Scientist: The target is a thioesterase domain-containing protein from unclassified Bacillota.

Target sequence: MIRQKPSTQQGGRSVSYREHLGMVIERRGSGESVVVLDADERHLNSSGIIHGGVIMSLADTAVGVAAQTLIDLETYRTVMAQLNTSFIKAAKPGRLVARGVVTSLGRRLAFGEAEVRQGDTLVAKASGVVYIQRRQPPAGPGSSQG

Starting minibinder: MDYRELFAELHKFFDENLEEDPENLDDVMNEAFSKFGKRYFGIPEDEFTPEQQEEMDQILVEFLPMYLQYKSQ

The predicted pose of the binder on its target:
Amino acid sequence: MIRQKPSTQQGGRSVSYREHLGMVIERRGSGESVVVLDADERHLNSSGIIHGGVIMSLADTAVGVAAQTLIDLETYRTVMAQLNTSFIKAAKPGRLVARGVVTSLGRRLAFGEAEVRQGDTLVAKASGVVYIQRRQPPAGPGSSQG
Amino acid sequence: MDYRELFAELHKFFDENLEEDPENLDDVMNEAFSKFGKRYFGIPEDEFTPEQQEEMDQILVEFLPMYLQYKSQ
């Protein structure tokens, strides 16, 4: 019987950043996304409000997931190239909702926006530029022969 | 590979081609991939190996955030 730490670790590296923060993708499709987080004491900064990094993480995920709904992920992968976030109002523990939308889709770039809200309060707005790159095949015995 | 000279030339290229429509950034990226990839590898884009495509993508993935931050100042 192997005792696992009760933390989020499962055999090393399987727990993602989203899982560590507690973010859930509530809805996605057609260039749009809704990402939610029930924020608690783990998400506070030293001043007792929700850490700006948590807010940025919600916005990043919302833009990235929205872009991915329009992209063939078997062929391509995405990398956030830029995320500009304006923090408008402090957030407190409770439900945070980030809504993402693609505003333009090109060959190598997708452009998106997100709003992070707590109830009716606008906490932050963001815009992002997402790079779309072709996935490489896995390295196989033949790929090193030139 | 030392990308400093390449990044300086990419910077100049973007400045010269990204003028009035920020949504043409994708077009400038596609042109940069082809033009600078051809100069760097000595072959046209449609002849790149998967490894060359990945290297050029990585160059641009590293360049673009630096350029966009520069433009935001």

Colleague: The structures and outcomes here are all computed, so they predict binding rather than measure it.

Scientist: What happens with leucine in place of Phe33, in the binder's second helix?

Colleague: It ranks far worse than the start. Phe33 rests against the target's Arg108, and with leucine the model finds no convincing complex. A flat ring may support arginine better than a smaller, branched side chain.

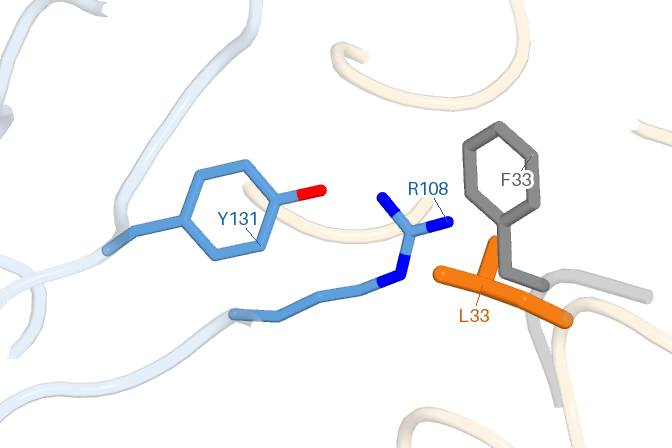
Leucine in place of Phe33 near the target's Arg108 and Tyr131, with the old side chain gray, the new one orange and target residues blue. Dashes in these pictures mark polar contacts in a single prediction; only those that persist from model to model count as bonds in the text.

Scientist: And valine in place of Asp57, in the third helix?

Colleague: That is far inferior by the score. Asp57 hydrogen-bonds to the target's Tyr131 and lies against both it and Gln133. Valine's side chain cannot make that bond, which may be why the binder has no reliable placement.

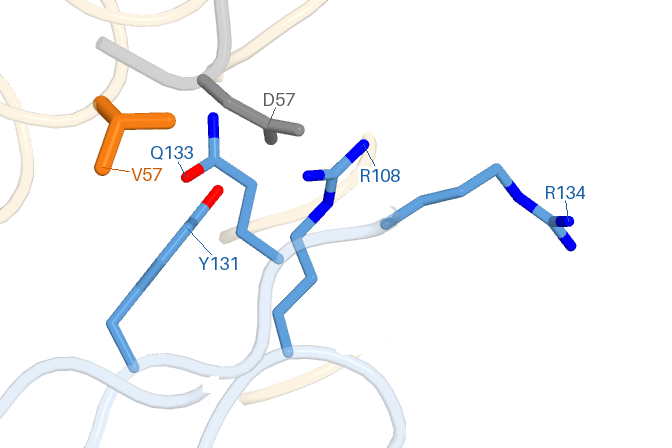
Valine in place of Asp57, with the target's Tyr131, Gln133 and Arg134.

Scientist: What about glutamate in place of Leu64, further along that helix?

Colleague: It ranks far worse. Leu64 covers Ala81 and Leu109 on the target's strands, while the glutamate design gives no trustworthy arrangement. Burying a charge against these nonpolar residues is probably costly.

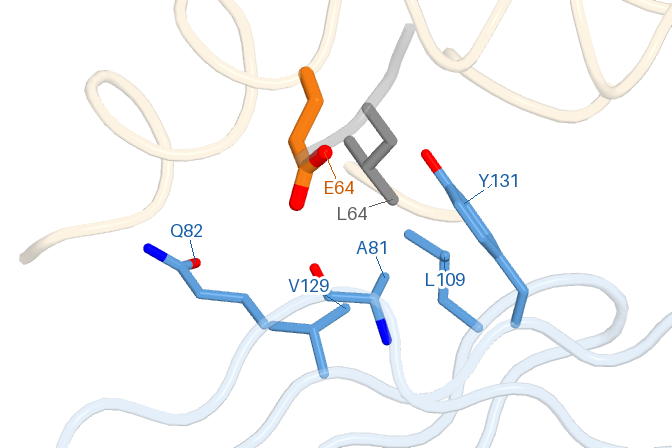
Glutamate in place of Leu64, near the target's Ala81 and Leu109.

Scientist: How does methionine in place of Leu60 fare?

Colleague: It ranks better and becomes the current lead. Both side chains touch the target's Tyr131, and the binder's Asn30 loses its packing against the target's Arg108. Flexible methionine may fit the tyrosine ring more closely, but the contacts don't explain the gain.

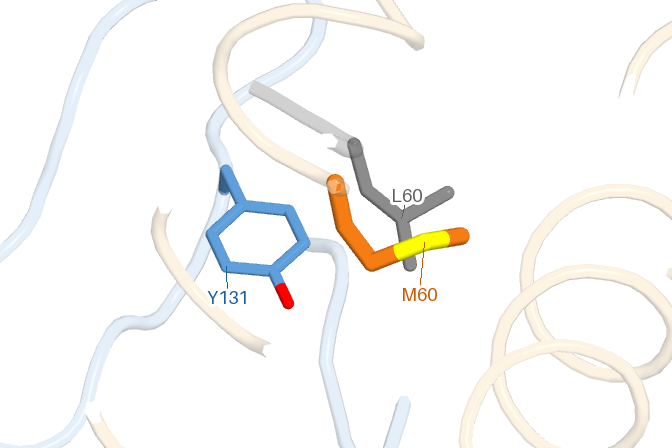
Methionine in place of Leu60, beside the target's Tyr131.

Scientist: On that lead, what does tyrosine in place of Asp57 do?

Colleague: The design ranks far worse. In the current lead, Asp57 hydrogen-bonds to the backbone of the target's Arg134 as well as to Tyr131. With tyrosine, no dependable complex emerges; a bulky, neutral ring seems a poor substitute for a compact carboxylate.

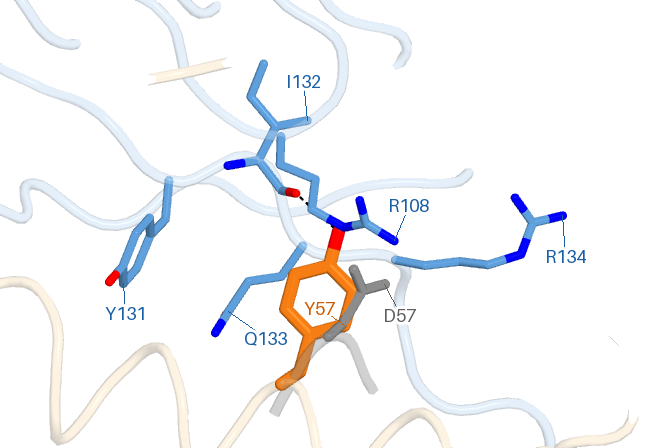
Tyrosine in place of Asp57, with the target's Tyr131, Gln133 and Arg134.

Scientist: Suppose we combine leucine in place of Asn30, leucine in place of Phe33, glutamine in place of Glu45 and asparagine in place of Met60?

Colleague: By the score, that is far inferior, and its placement is uncertain. In the current lead, Asn30 hydrogen-bonds to the target's Arg108, Phe33 leans on that arginine, Glu45 forms salt bridges with it and Arg107, and Met60 touches the target's Tyr131. The Phe33 swap was damaging alone, but the others may contribute.

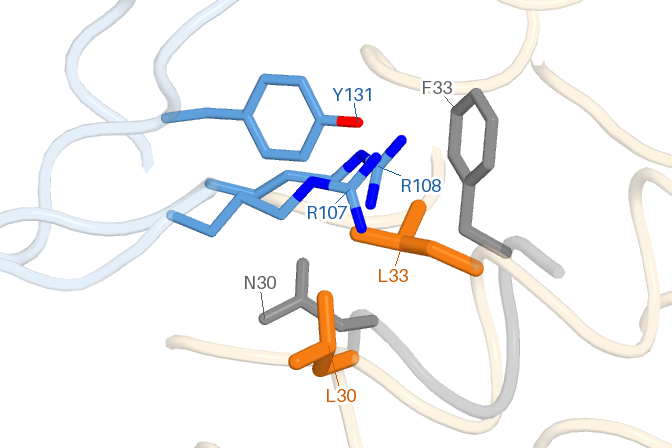
Leucines in place of Asn30 and Phe33, overlaid on the earlier design's pose near the target's Arg107 and Arg108.

Scientist: What about aspartate in place of Pro22, glutamine in place of Phe33, threonine in place of Glu51 and leucine in place of Gln58?

Colleague: This ranks far worse too, without a credible complex. Pro22 and Gln58 only graze the target's Phe111 and Gln133, respectively, and Glu51 has no lasting contact. Losing the ring against the target's Arg108 is the likeliest cause, though it isn't isolated here.

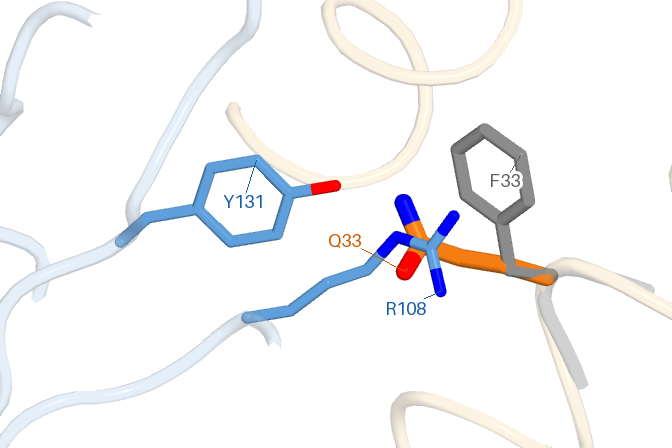
Glutamine in place of Phe33, overlaid on the earlier design's pose near the target's Arg108 and Tyr131.

Scientist: And aspartate in place of Pro50, at the start of the third helix?

Colleague: It ranks about level with the current lead and isn't kept. Either residue sits against the target's Pro137, and the added charge finds no partner.

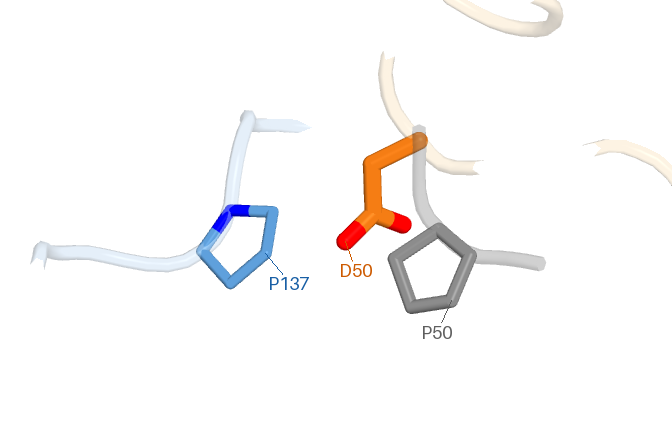
Aspartate in place of Pro50, beside the target's Pro137.

Scientist: How about valine in place of Glu23, aspartate in place of Glu51, histidine in place of Asp57 and histidine in place of Gln58?

Colleague: Together they rank far worse. His57 keeps the hydrogen bond to the target's Tyr131 but loses the one to Arg134's backbone. Val23 gives up a faint touch on the target's Ser104, and His58 still only brushes its Gln133. New contacts, including a hydrogen bond from Asp51 to the target's Gln136, don't compensate. Losing Asp57 is a plausible but unproven cause.

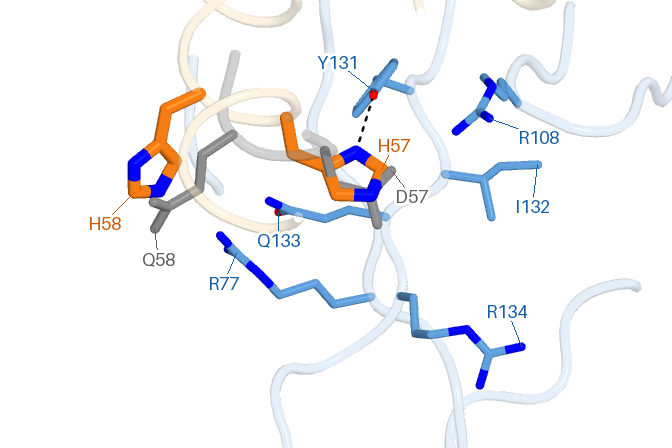
Histidines in place of Asp57 and Gln58, with the target's Tyr131, Gln133 and Arg134.

Scientist: What comes of glutamine in place of Glu23, leucine in place of Asp26, tyrosine in place of Glu45 and threonine in place of Pro50?

Colleague: The result is far inferior by the score, and the model cannot place it with confidence. In the current lead, Asp26 hydrogen-bonds to the target's backbone at Arg107, Arg108 and Leu109, which leucine's side chain cannot do. Removing Glu45 also takes away the charge that pairs with those arginines. Either loss could matter, but the swaps can't be separated.

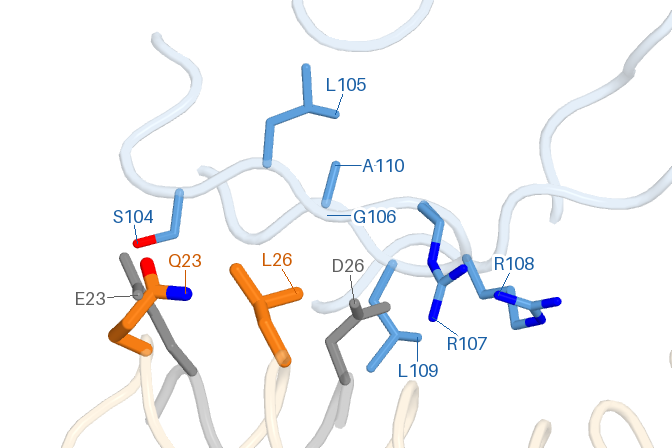
Leucine in place of Asp26 and glutamine in place of Glu23, near the target's Ser104, Arg107, Arg108 and Leu109.

Scientist: What about tyrosine in place of Phe33?

Colleague: It ranks far worse. The ring still meets the target's Arg108, and the binder's Met29 gains contact with the target's Leu109. However, the binder's Asp57 loses its hydrogen bond and packing with the target's Tyr131. The extra hydroxyl may disturb that neighboring pair, so an aromatic ring alone seems insufficient.

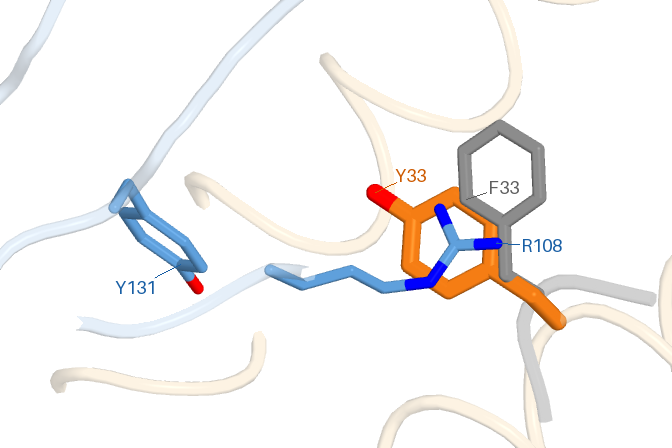
Tyrosine in place of Phe33, with the target's Arg108 and Tyr131.

Scientist: And serine in place of Asp46, aspartate in place of Pro50, isoleucine in place of Gln53 and valine in place of Ile59?

Colleague: This design is superior by the score, and all four swaps carry into the current lead. Asp50 stays against the target's Pro137 and now forms a salt bridge with its Arg134. Ile53 lies along that arginine, as glutamine did, while binder positions 46 and 59 make no lasting target contact. Asp50 alone brought neither the bridge nor a gain, so the credit belongs to the combination.

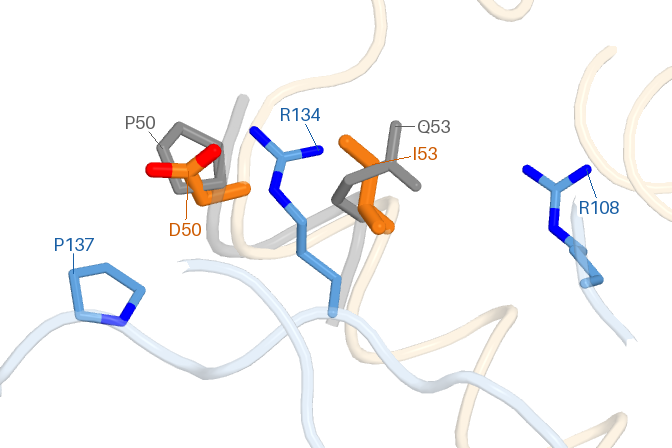
Aspartate in place of Pro50 and isoleucine in place of Gln53, with the target's Arg134 and Pro137.

Scientist: From there, how does phenylalanine in place of Val61 do?

Colleague: It ranks worse. Valine touches the target's Tyr131, and phenylalanine also reaches Val79 and Ala81, but the binder's Leu64 loses its own contact with Ala81. The larger ring may crowd a neighbor that already fits.

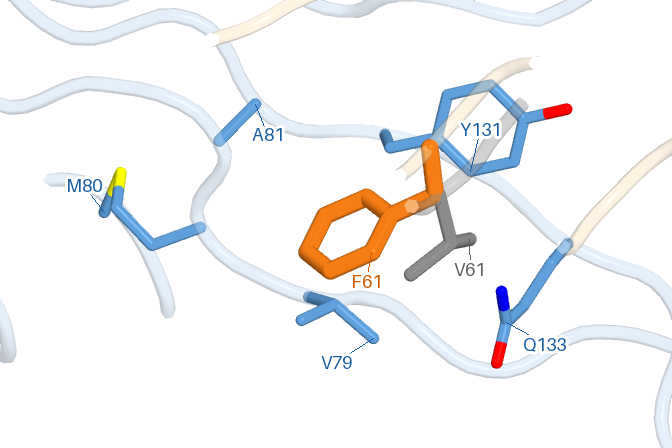
Phenylalanine in place of Val61, with the target's Val79, Ala81 and Tyr131.

Scientist: What about proline in place of Glu51?

Colleague: The ranking hardly moves, so the current lead stays. Neither residue holds a contact with the target, and proline is often tolerated in a helix's first turn.

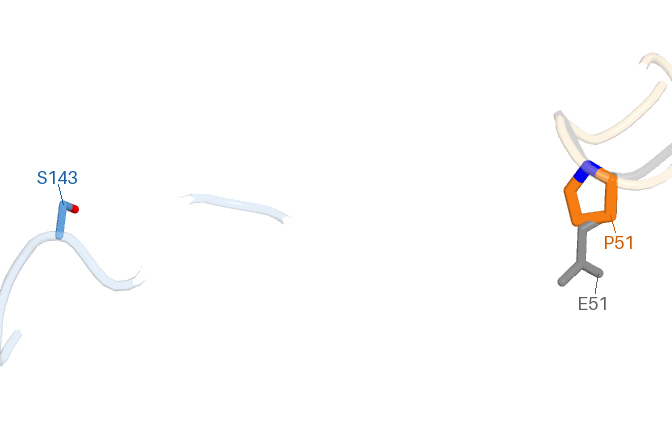
Proline in place of Glu51, with the target's Ser143.

Scientist: And tyrosine in place of Glu45 by itself, in the loop before the third helix?

Colleague: That is far inferior by the score. Glutamate's salt bridges with the target's Arg107 and Arg108 give way to a hydrogen bond with Arg108. This positively charged loop appears to need an opposing charge.

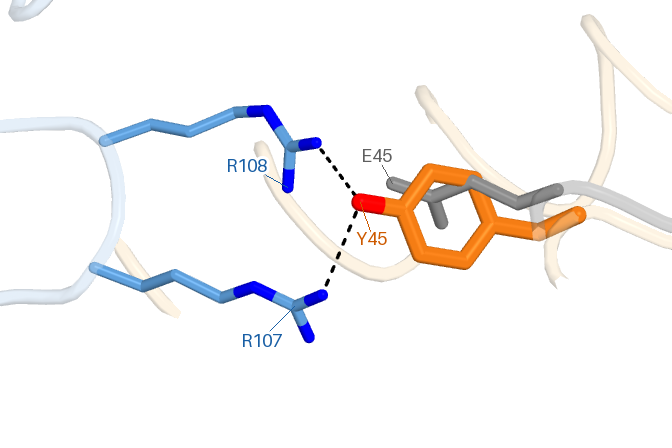
Tyrosine in place of Glu45, with the target's Arg107 and Arg108.

Scientist: What does phenylalanine in place of His11 do, in the first helix?

Colleague: It ranks about the same and isn't carried forward. Neither side chain engages the target, which likely explains the indifference.

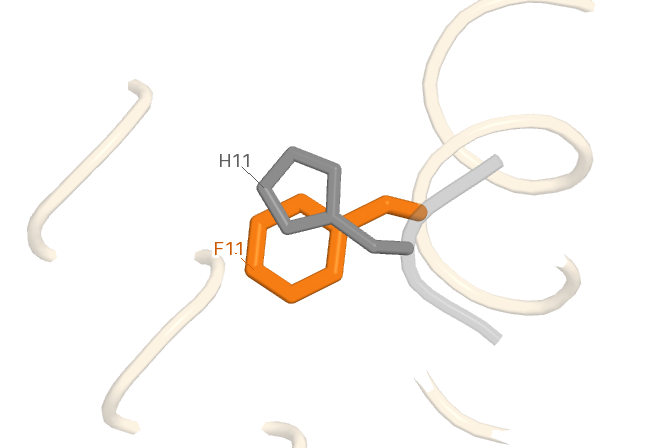
Phenylalanine in place of His11, with no target residue close enough to draw.

Scientist: Suppose we take valine in place of Leu25, valine in place of Asp50, arginine in place of Glu54 and threonine in place of Val61?

Colleague: That ranks far worse, with no reliable complex. In the current lead, Leu25 covers the target's Leu109 and Phe111, Asp50 pairs with its Arg134, Glu54 touches its Gln136 and Val61 meets its Tyr131. Weakening nonpolar packing while adding positive charge near an arginine could both hurt, but no single swap can be blamed.

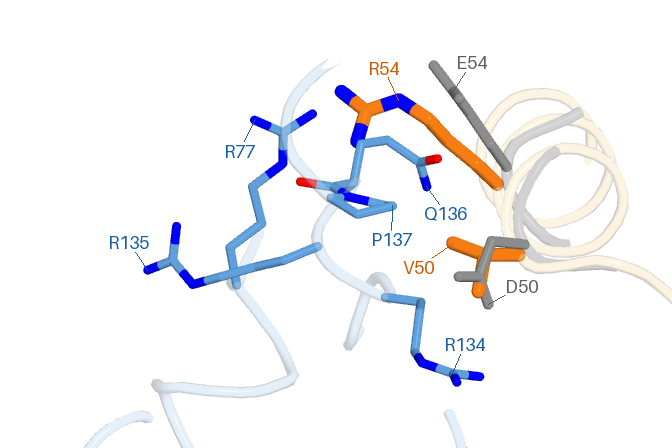
Valine in place of Asp50 and arginine in place of Glu54, overlaid on the earlier design's pose near the target's Arg134, Gln136 and Pro137.

Scientist: How about serine in place of Asp57?

Colleague: By the score, it is far inferior. Serine only skims the target's Tyr131, Gln133 and Arg134, losing aspartate's hydrogen bonds. The binder's Ile53 also slips off Arg134, although its Val61 gains contact with Gln133. Polarity alone seems insufficient: every replacement here suggests that aspartate's shape and charge matter.

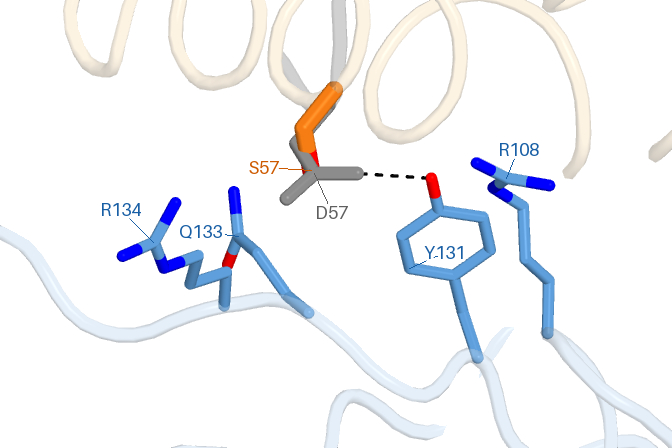
Serine in place of Asp57, with the target's Tyr131, Gln133 and Arg134.

Scientist: Which design is best overall?

Colleague: The one with serine in place of Asp46, aspartate in place of Pro50, isoleucine in place of Gln53, valine in place of Ile59 and methionine in place of Leu60. It ranks far better than the start, and its predicted interface is confident.

Its sequence is: MDYRELFAELHKFFDENLEEDPENLDDVMNEAFSKFGKRYFGIPESEFTDEQIEEMDQVMVEFLPMYLQYKSQ

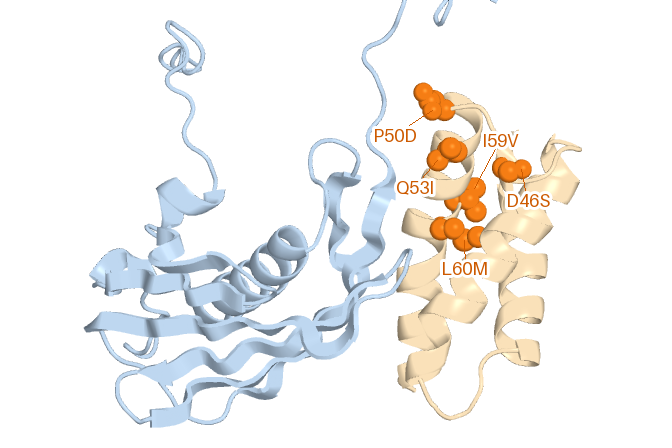
The whole final complex, with the target pale blue, the binder pale orange and side chains that differ from the start as orange spheres.

Scientist: So what does this target want from a binder?

Colleague: The predictions favor acidic side chains at specific sites around a nonpolar core. The binder's Glu45 pairs with the target's Arg107 and Arg108, and its Asp57 links the target's Tyr131 to the Arg134 backbone. Binder residues Asp26 and Asn30 hydrogen-bond to the target's arginine loop, though neither is tested alone. Phenylalanine is favored at binder position 33, against the target's Arg108.

Over the target's strands, the predictions favor methionine at binder position 60, compact valine at 61 and leucine at 64, with the binder's Leu25, Met29, Pro65 and Leu68 completing the nonpolar surface. Asp50 and Ile53 meet the target's Arg134 as part of a favored combination.

They argue against replacing the binder's Phe33 or Asp57, removing the charge at position 45, burying one at 64, or adding a bulky ring at 61.